The starting design is a helical minibinder of 75 residues, modelled against a DUF3617 family protein from Agrobacterium. Every structure and outcome here is computed, so what is said about binding is prediction, not measurement.

Target: MGYLKTTVAVAAFSLVFVGTFASANEDSILGTWRGKYAESCKAVEDVTTEHFIKIGKNKTIGYEGECDVIRQTKKQGVHELQILCEAEGETVRDTLKIKVFSRDQISINGETYDRCK

Starting binder: DPLLQAILAGQPPFIRVLFLRFRARLRRIHREYARTGDREGRRAAMLEVYERYLPRTPERYRPGLERYYRYALAQ

Predicted complex (target, then binder):
């Protein structure tokens, strides 16, 4: 059932590069992360899955488009990112609570993500 | 909003953003039509939004989308 017209929209929004790359040496949460329902990191690269997020210093990029990181704090090993997402005439805010398990594995809001690269 | 919070608990970031936008659009429609009292227009506008969001929502999350939609209609 191919209900996701957003496949086309994601392709239109899925530019290879966010304008800001975070320094790889400053934060263990930066990078491209595959969710548990994504078949592979190739599916993330080809944008044939919704289940990914790219975390940069000032932006996140996901299937729904990009959001600005307007605040990042760290308390007791948990990163909290406040994101501001603008699309289709709407502005919404959310909080990503991120725990780092290893260099290549994190959780975001309780769901496990594996690093792609 | 307790219902939306319950629907979004433990969900991936793209679903959370999608649903937050869905709610924002329905709330804007409600406020606009509350000023005019046009309940038929309100229903039609909310249906249009639901029909736009449904194909963007993967099947496993559609029950939550419908649940929030019905709640918003009942307001």
């Amino acid at each position: 059932m191919g209900y996701l017209k957003t496949t086309v929209a994601v392709a239109a929004f899925s530019l290879v590069f966010v304008g800001t790359f975070a320094s790889a040496n400053e934060d263990s949460i930066l990078g491209t992360w595959r969710g548990k329902y994504a078949e592979s990191c190739k599916a993330v690269e080809d944008v044939t899955t919704e289940h990914f997020i790219k975390i940069g210093k000032n932006k996140t990029i996901g299937y729904e488009g990009e959001c600005d990181v307007i605040r990042q704090t760290k308390k007791q090993g948990v990163h909290e990112l406040q994101i501001l997402c603008e699309a289709e005439g709407e502005t919404v805010r959310d909080t990503l609570k991120i725990k780092v398990f290893s260099r290549d594995q994190i959780s975001i809001n309780g769901e496990t993500y594996d690093r792609c690269k | 909003d307790p219902l939306l919070q319950a629907i979004l608990a433990g969900q991936p970031p793209f679903i959370r953003v999608l649903f937050l936008r869905f709610r924002a659009r329905l709330r804007r429609i409600h406020r606009e039509y509350a000023r005019t009292g046009d309940r038929e227009g309100r229903r039609a506008a909310m249906l249009e939004v639901y029909e736009r969001y449904l194909p963007r929502t993967p099947e496993r999350y559609r029950p939550g989308l419908e649940r929030y939609y019905r709640y918003a209609l009942a307001q």

The binder lays its second helix across the target's strands. Binder P13 rests on target I53 and L96, V17 on C85, and L20 on V92 and D94. Binder arginines R16, R25, R28 and R56 pair with the target's acidic D94, E88 and E90, while F14, P58, R60 and Y61 meet its loops. Each variant is built on the best design so far, the incumbent, and compared with it. All mutations are in the binder.

Q: Binder L20 lies against target V92 and D94, A24 grazes E90 and V92, and Y61 touches H51. What do L20Q, A24V and Y61L do?

A: The calculation strongly disfavors them and finds no convincing complex. Polar glutamine may suit the greasy V92 less well than leucine does.

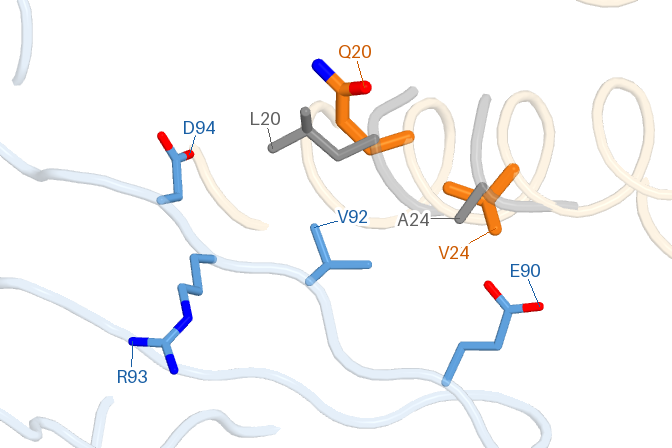
L20Q and A24V near target E90, V92 and D94, with old side chains gray, new ones orange and target residues blue. These views use one predicted model apiece and draw its polar contacts as dashes; the discussion ignores those that don't recur across predictions.

Q: Binder R16 forms a salt bridge with target D94, and P58 touches E50. What about R16K and P58S, along with L20A and A24D?

A: Much weaker binding is predicted, with no reliable placement. Lysine keeps the charge, but alanine probably leaves V92 uncovered, and aspartate brings negative charge near E90.

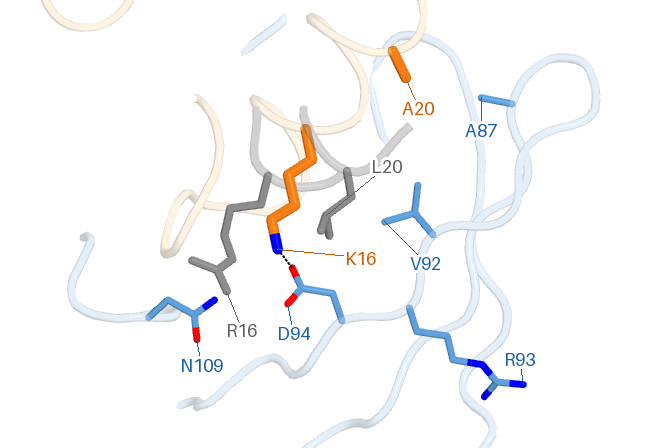
R16K and L20A beside target V92, R93 and D94.

Q: Binder I15 has no lasting target contact, while R25 touches E90 and bonds to both side chain and backbone of E88. How do I15V and R25A fare?

A: They are predicted to be advantageous, and this becomes the incumbent. A25 rests on target E88, V17 gains C67, and R21 hydrogen-bonds to the E86 backbone. R28 trades its E90 salt bridge for a hydrogen bond to the E88 backbone. The smaller side chains may let the helix settle differently.

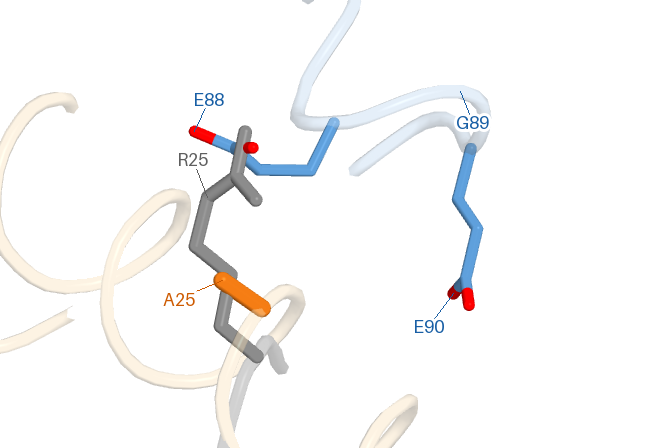
R25A beside target E88, G89 and E90.

Q: Binder R21 now touches target A87 and the backbones of E64 and E86, R60 touches Y37, and R16 still pairs with D94. What follows from R16Y, R21L and R60Q?

A: Affinity is expected to fall sharply, and no dependable complex emerges. Losing the charge that pairs with D94 is one plausible cause.

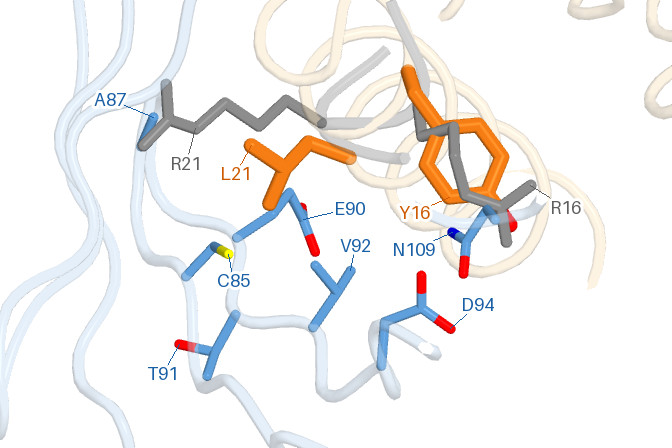
R21L and R16Y near target A87, V92 and D94.

Q: Binder F14 lies on target E50, H51 and Y63, and Y53 hydrogen-bonds to E88. What if F14A and Y53H join R16E and R60N, which face D94 and Y37?

A: The set is predicted to be highly damaging, leaving the binding mode uncertain. Glutamate likely repels D94, and alanine gives up a broad packing surface.

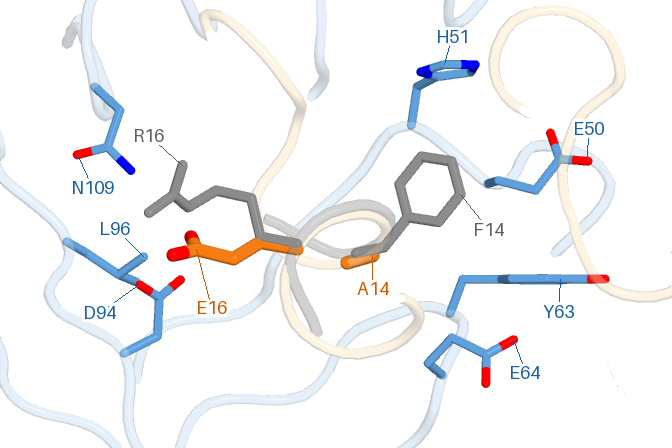
F14A and R16E overlaid on the incumbent's pose, near target H51, Y63 and D94.

Q: Binder P12 brushes target H51 and Y113, and R56 currently pairs with E64. How about P12D and R56Q, plus L20V over V92 and Y61H over H51?

A: This variant is heavily disfavored by the calculation, with no clear docking position. Adding an acid and removing an arginine probably both suit this acidic surface poorly.

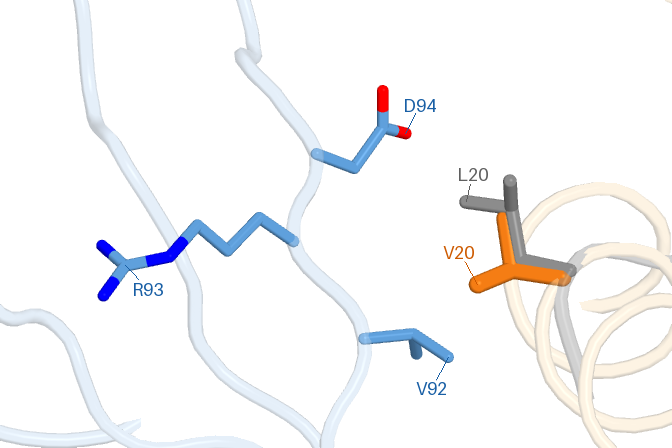
L20V overlaid on the incumbent's pose, beside target V92, R93 and D94.

Q: Binder L4 and Q5 make no regular target contact, F14 sits by E50, and A25 rests on E88. What comes of L4M, Q5E, F14E and A25R?

A: Predicted binding is far weaker, and the model cannot place the binder with assurance. Arginine at 25 worked in the starting complex, so a likelier culprit is the new acid near target E50.

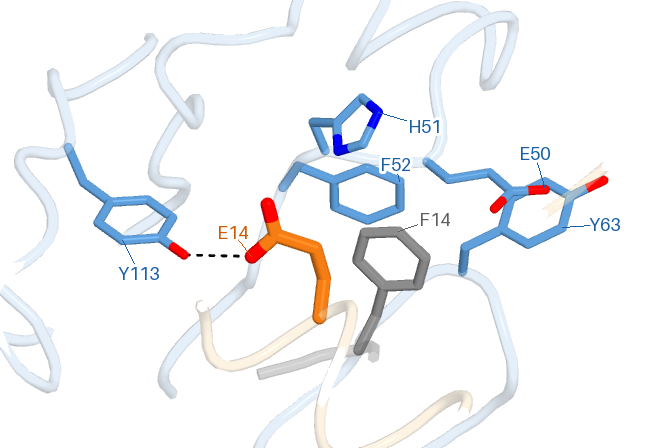
F14E near target E50, H51 and Y63.

Q: Neither binder Q11, in a loop, nor M46, in the third helix, consistently touches the target. What do Q11M and M46L do?

A: They are expected to reduce affinity greatly, and no trustworthy complex forms. The contacts do not explain this.

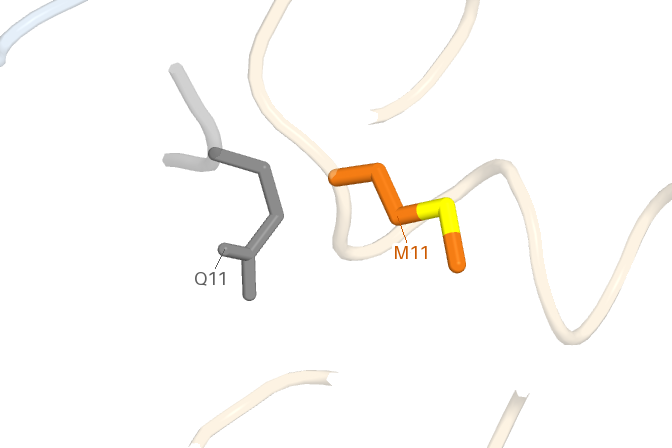
Q11M, with no target residue close enough to draw.

Q: Binder L18 leans on target E64, and R60 on Y37. What happens with L18T and R60H?

A: The calculation comes down hard against the pair, leaving the placement unresolved. Threonine is a poorer helix former than leucine, and histidine may not reach Y37.

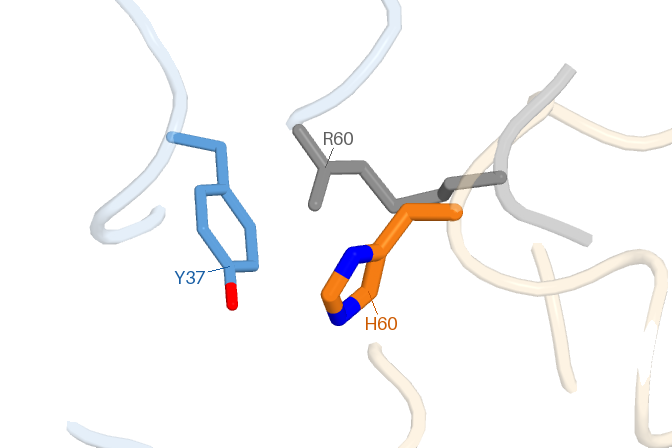
R60H beside target Y37.

Q: Binder G10 skims target N109 and E111, R28 bonds to the E88 backbone, and Y61 touches H51. How do G10R, R28T and Y61N fare?

A: They are predicted to be very damaging, with no settled complex. The loop may need glycine's flexibility, and the shorter side chains at 28 and 61 may miss their partners.

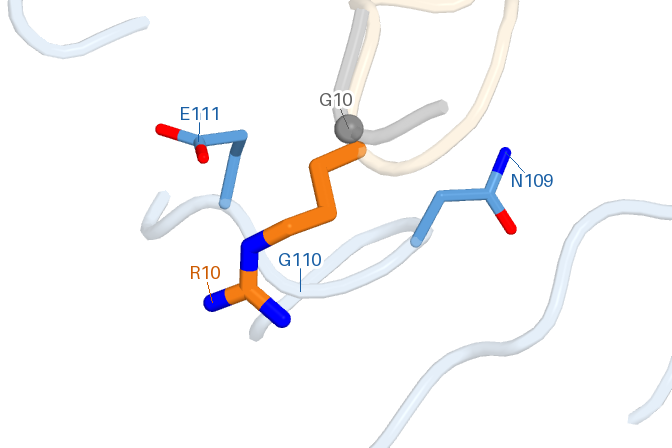
G10R near target N109, G110 and E111.

Q: Binder V17 nestles against target C67 and C85, and L20 against V92 and D94. What about V17W with L20Q?

A: The variant is predicted to bind much more weakly and finds no firm position. Tryptophan may be too bulky for the cysteine patch, though L20Q, seen in an earlier loss, could also be responsible.

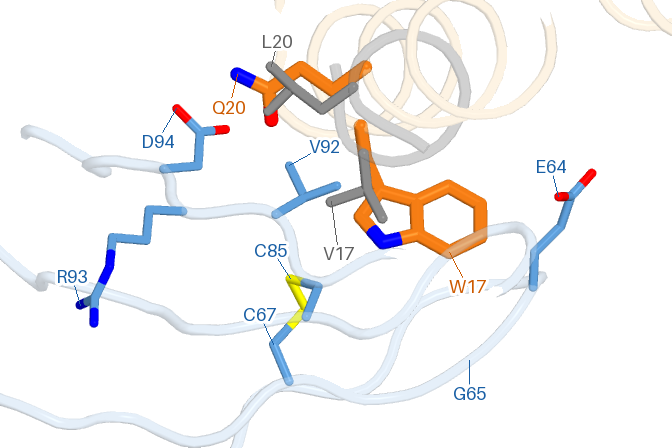
V17W and L20Q near target C67, C85, V92 and D94.

Q: Binder Q11 is clear of the target, F14 lies on E50, H51 and Y63, and R21 touches A87 and the E64 and E86 backbones. What do Q11M, F14M and R21L bring?

A: They are expected to enhance affinity greatly, giving a new incumbent. M14 reaches target I53, G62, Y63, G65, E66 and C67, while L21 covers A87, E90 and V92. M11 stays clear. Binder P12 takes up E50 and H51, and V15 joins it on E50, although L18 lets go of E64, and A25 and R28 of E88. Flexible methionine probably fits along the strands better than a rigid ring, and leucine suits the nonpolar A87 and V92, but neither is tested alone.

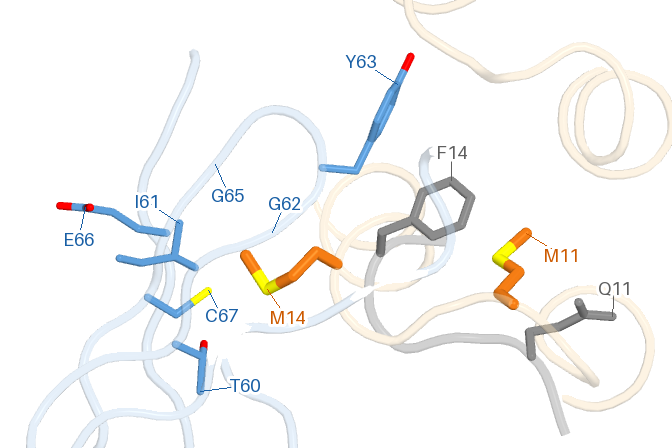
F14M and Q11M, with target G62, Y63, G65, E66 and C67.

Q: Binder R52 now pairs with target E88, R16 with D94, L21 covers A87, and Y61 touches H51. What follows from R16F, L21Y, R52E and Y61L?

A: A large loss of affinity is predicted, with no credible complex. Both salt bridges are forfeited, and E52 would likely repel target E88.

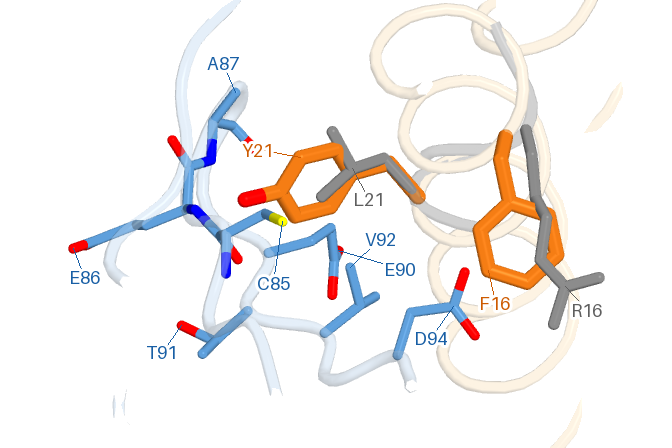
L21Y and R16F overlaid on the incumbent's pose, near target A87, V92 and D94.

Q: Binder L21 and A25 both touch target E90, while R56 pairs with E64 and E88 and has a backbone hydrogen bond with Y63. How about L21R, A25S and R56H?

A: These are strongly disfavored by the calculation, and the docking becomes uncertain. Histidine, shorter and mostly neutral, probably cannot bridge the glutamates as R56 does.

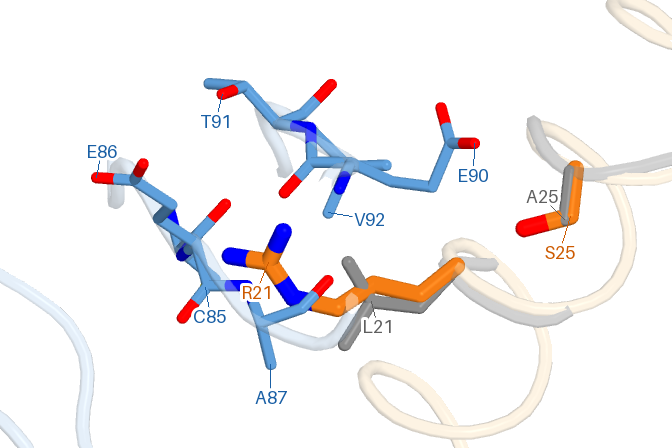
L21R and A25S overlaid on the incumbent's pose, near target A87, E90 and V92.

Q: Binder L18 only grazes target Y63, and R27 and H30 have no stable contact. What do L18F, R27K and H30N do?

A: They are predicted to be tolerated, with little change, so the incumbent stays. F18 brushes target E64, and M14 swaps G65 for I61. These positions seem too peripheral to matter much here.

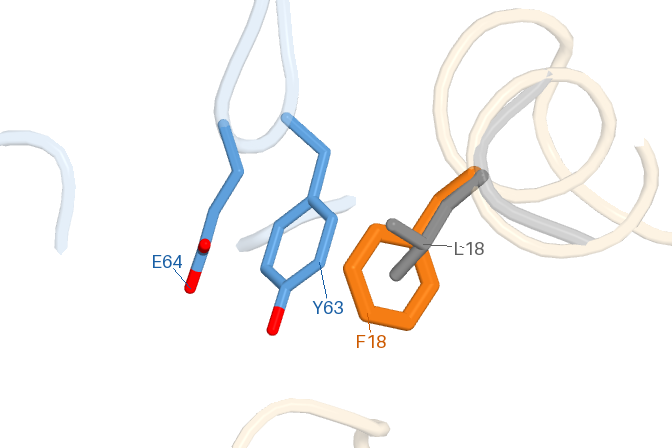
L18F beside target Y63 and E64.

Q: Binder P13 sits on target I53, L96 and I108, while R16, R28 and R56 pair with D94, E90, and E64 and E88, respectively. What comes of P13R, R16M, R28Q and R56K?

A: Far weaker binding is expected, and no arrangement is convincing. A charge lands on a hydrophobic patch while the D94 and E90 pairings vanish, and either could be costly.

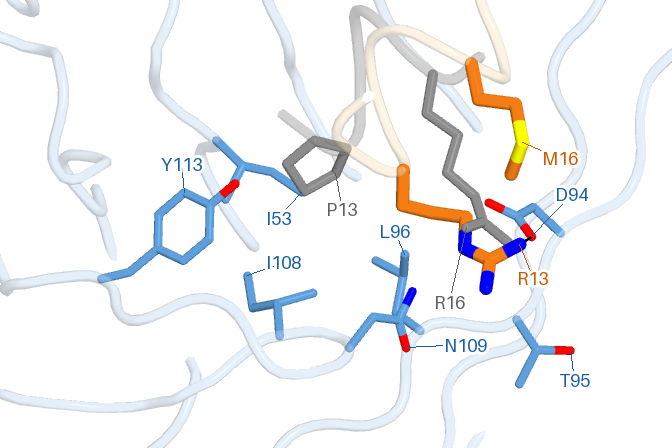
P13R and R16M near target I53, D94, L96 and I108.

Q: Binder L8, R27 and Y33 stay off the target, and L21 covers A87, E90 and V92. What about L8T, L21R, R27E and Y33A?

A: Predicted affinity is about the same, and the incumbent remains. R21 touches the same residues, perhaps through its long nonpolar stem, though M14 loses I53, and A24 and R28 no longer lean on E90. This points to R56H or A25S as the trouble in the earlier L21R variant.

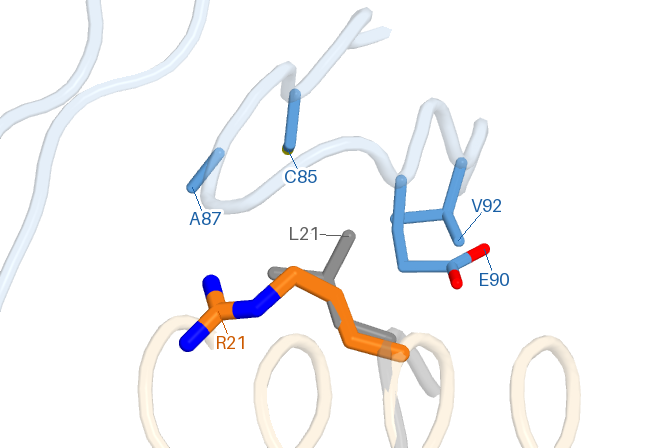
L21R beside target A87, E90 and V92.

Q: Binder L8, R23 and A34 lack lasting target contacts, and L18 grazes Y63. How do L8T, L18F, R23A and A34R fare?

A: This variant is predicted to bind more tightly and becomes the incumbent. F18 brushes target E64, Y61 gains E50, and R60 leaves Y37. The other mutated residues stay off the target, and the contacts offer no clear explanation.

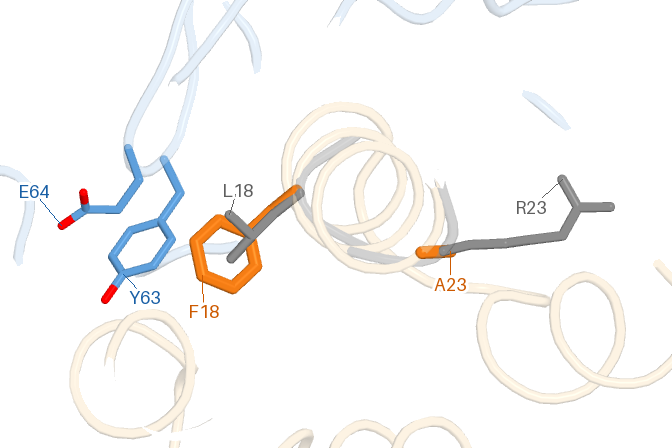
L18F and R23A, with target Y63 and E64.

Q: Binder P13 rests on target I53, L96 and I108, L21 covers A87, E90 and V92, and R60 skims Y37, E50 and H51. What do P13R, L21F and R60M do?

A: They are expected to reduce affinity sharply, and the binder shifts. R13 pairs with target E64 and D94, F21 adds C85 and E86, and M60 has no lasting contact. M14 loses I53, G62 and E66. The new salt bridges apparently cannot make up for the lost packing at 13 and 14.

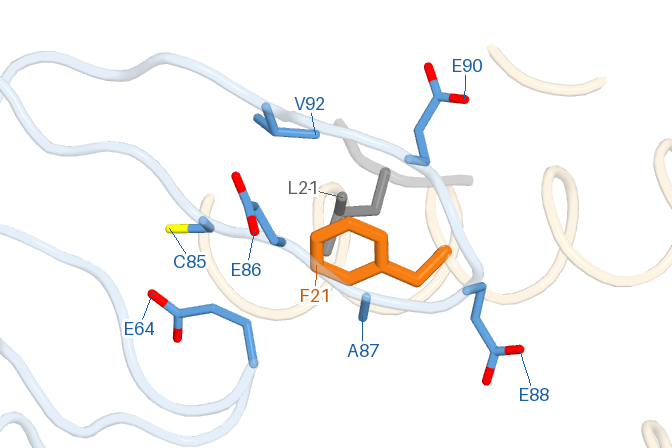
L21F near target C85, A87, E90 and V92.

The best design overall carries L8T, Q11M, F14M, I15V, L18F, R21L, R23A, R25A and A34R. The calculation favors it far above the start and models its interface with confidence.

Final binder: DPLLQAITAGMPPMVRVFFLLFAAALRRIHREYRRTGDREGRRAAMLEVYERYLPRTPERYRPGLERYYRYALAQ

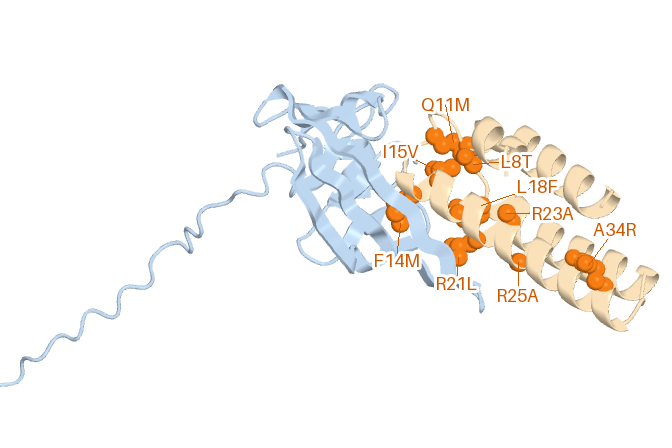
The final complex, with the target pale blue, the binder pale orange and side chains that differ from the start as orange spheres.

For this target, the predictions favor a helix with a nonpolar face and arginines around it. Compact P13 covers target I53, L96 and I108, flexible M14 runs along I61, G62 and G65 to C67, and small V17 meets C67 and C85. L20 and L21 cover V92 and its neighbors, although arginine is also tolerated at 21. Binder R16, R28, R52 and R56 answer the target's D94, E90, E88 and E64, while P12, V15, P58 and Y61 gather around E50.

The predictions discourage acids facing those carboxylates, arginine at 13, alanine or glutamate at 14, and great bulk at 17. Every variant that replaces R16, L20, R56, R60 or Y61 is strongly disfavored. Since mutations always come in groups, these preferences are inferences, and even changes away from the interface can move the predicted outcome.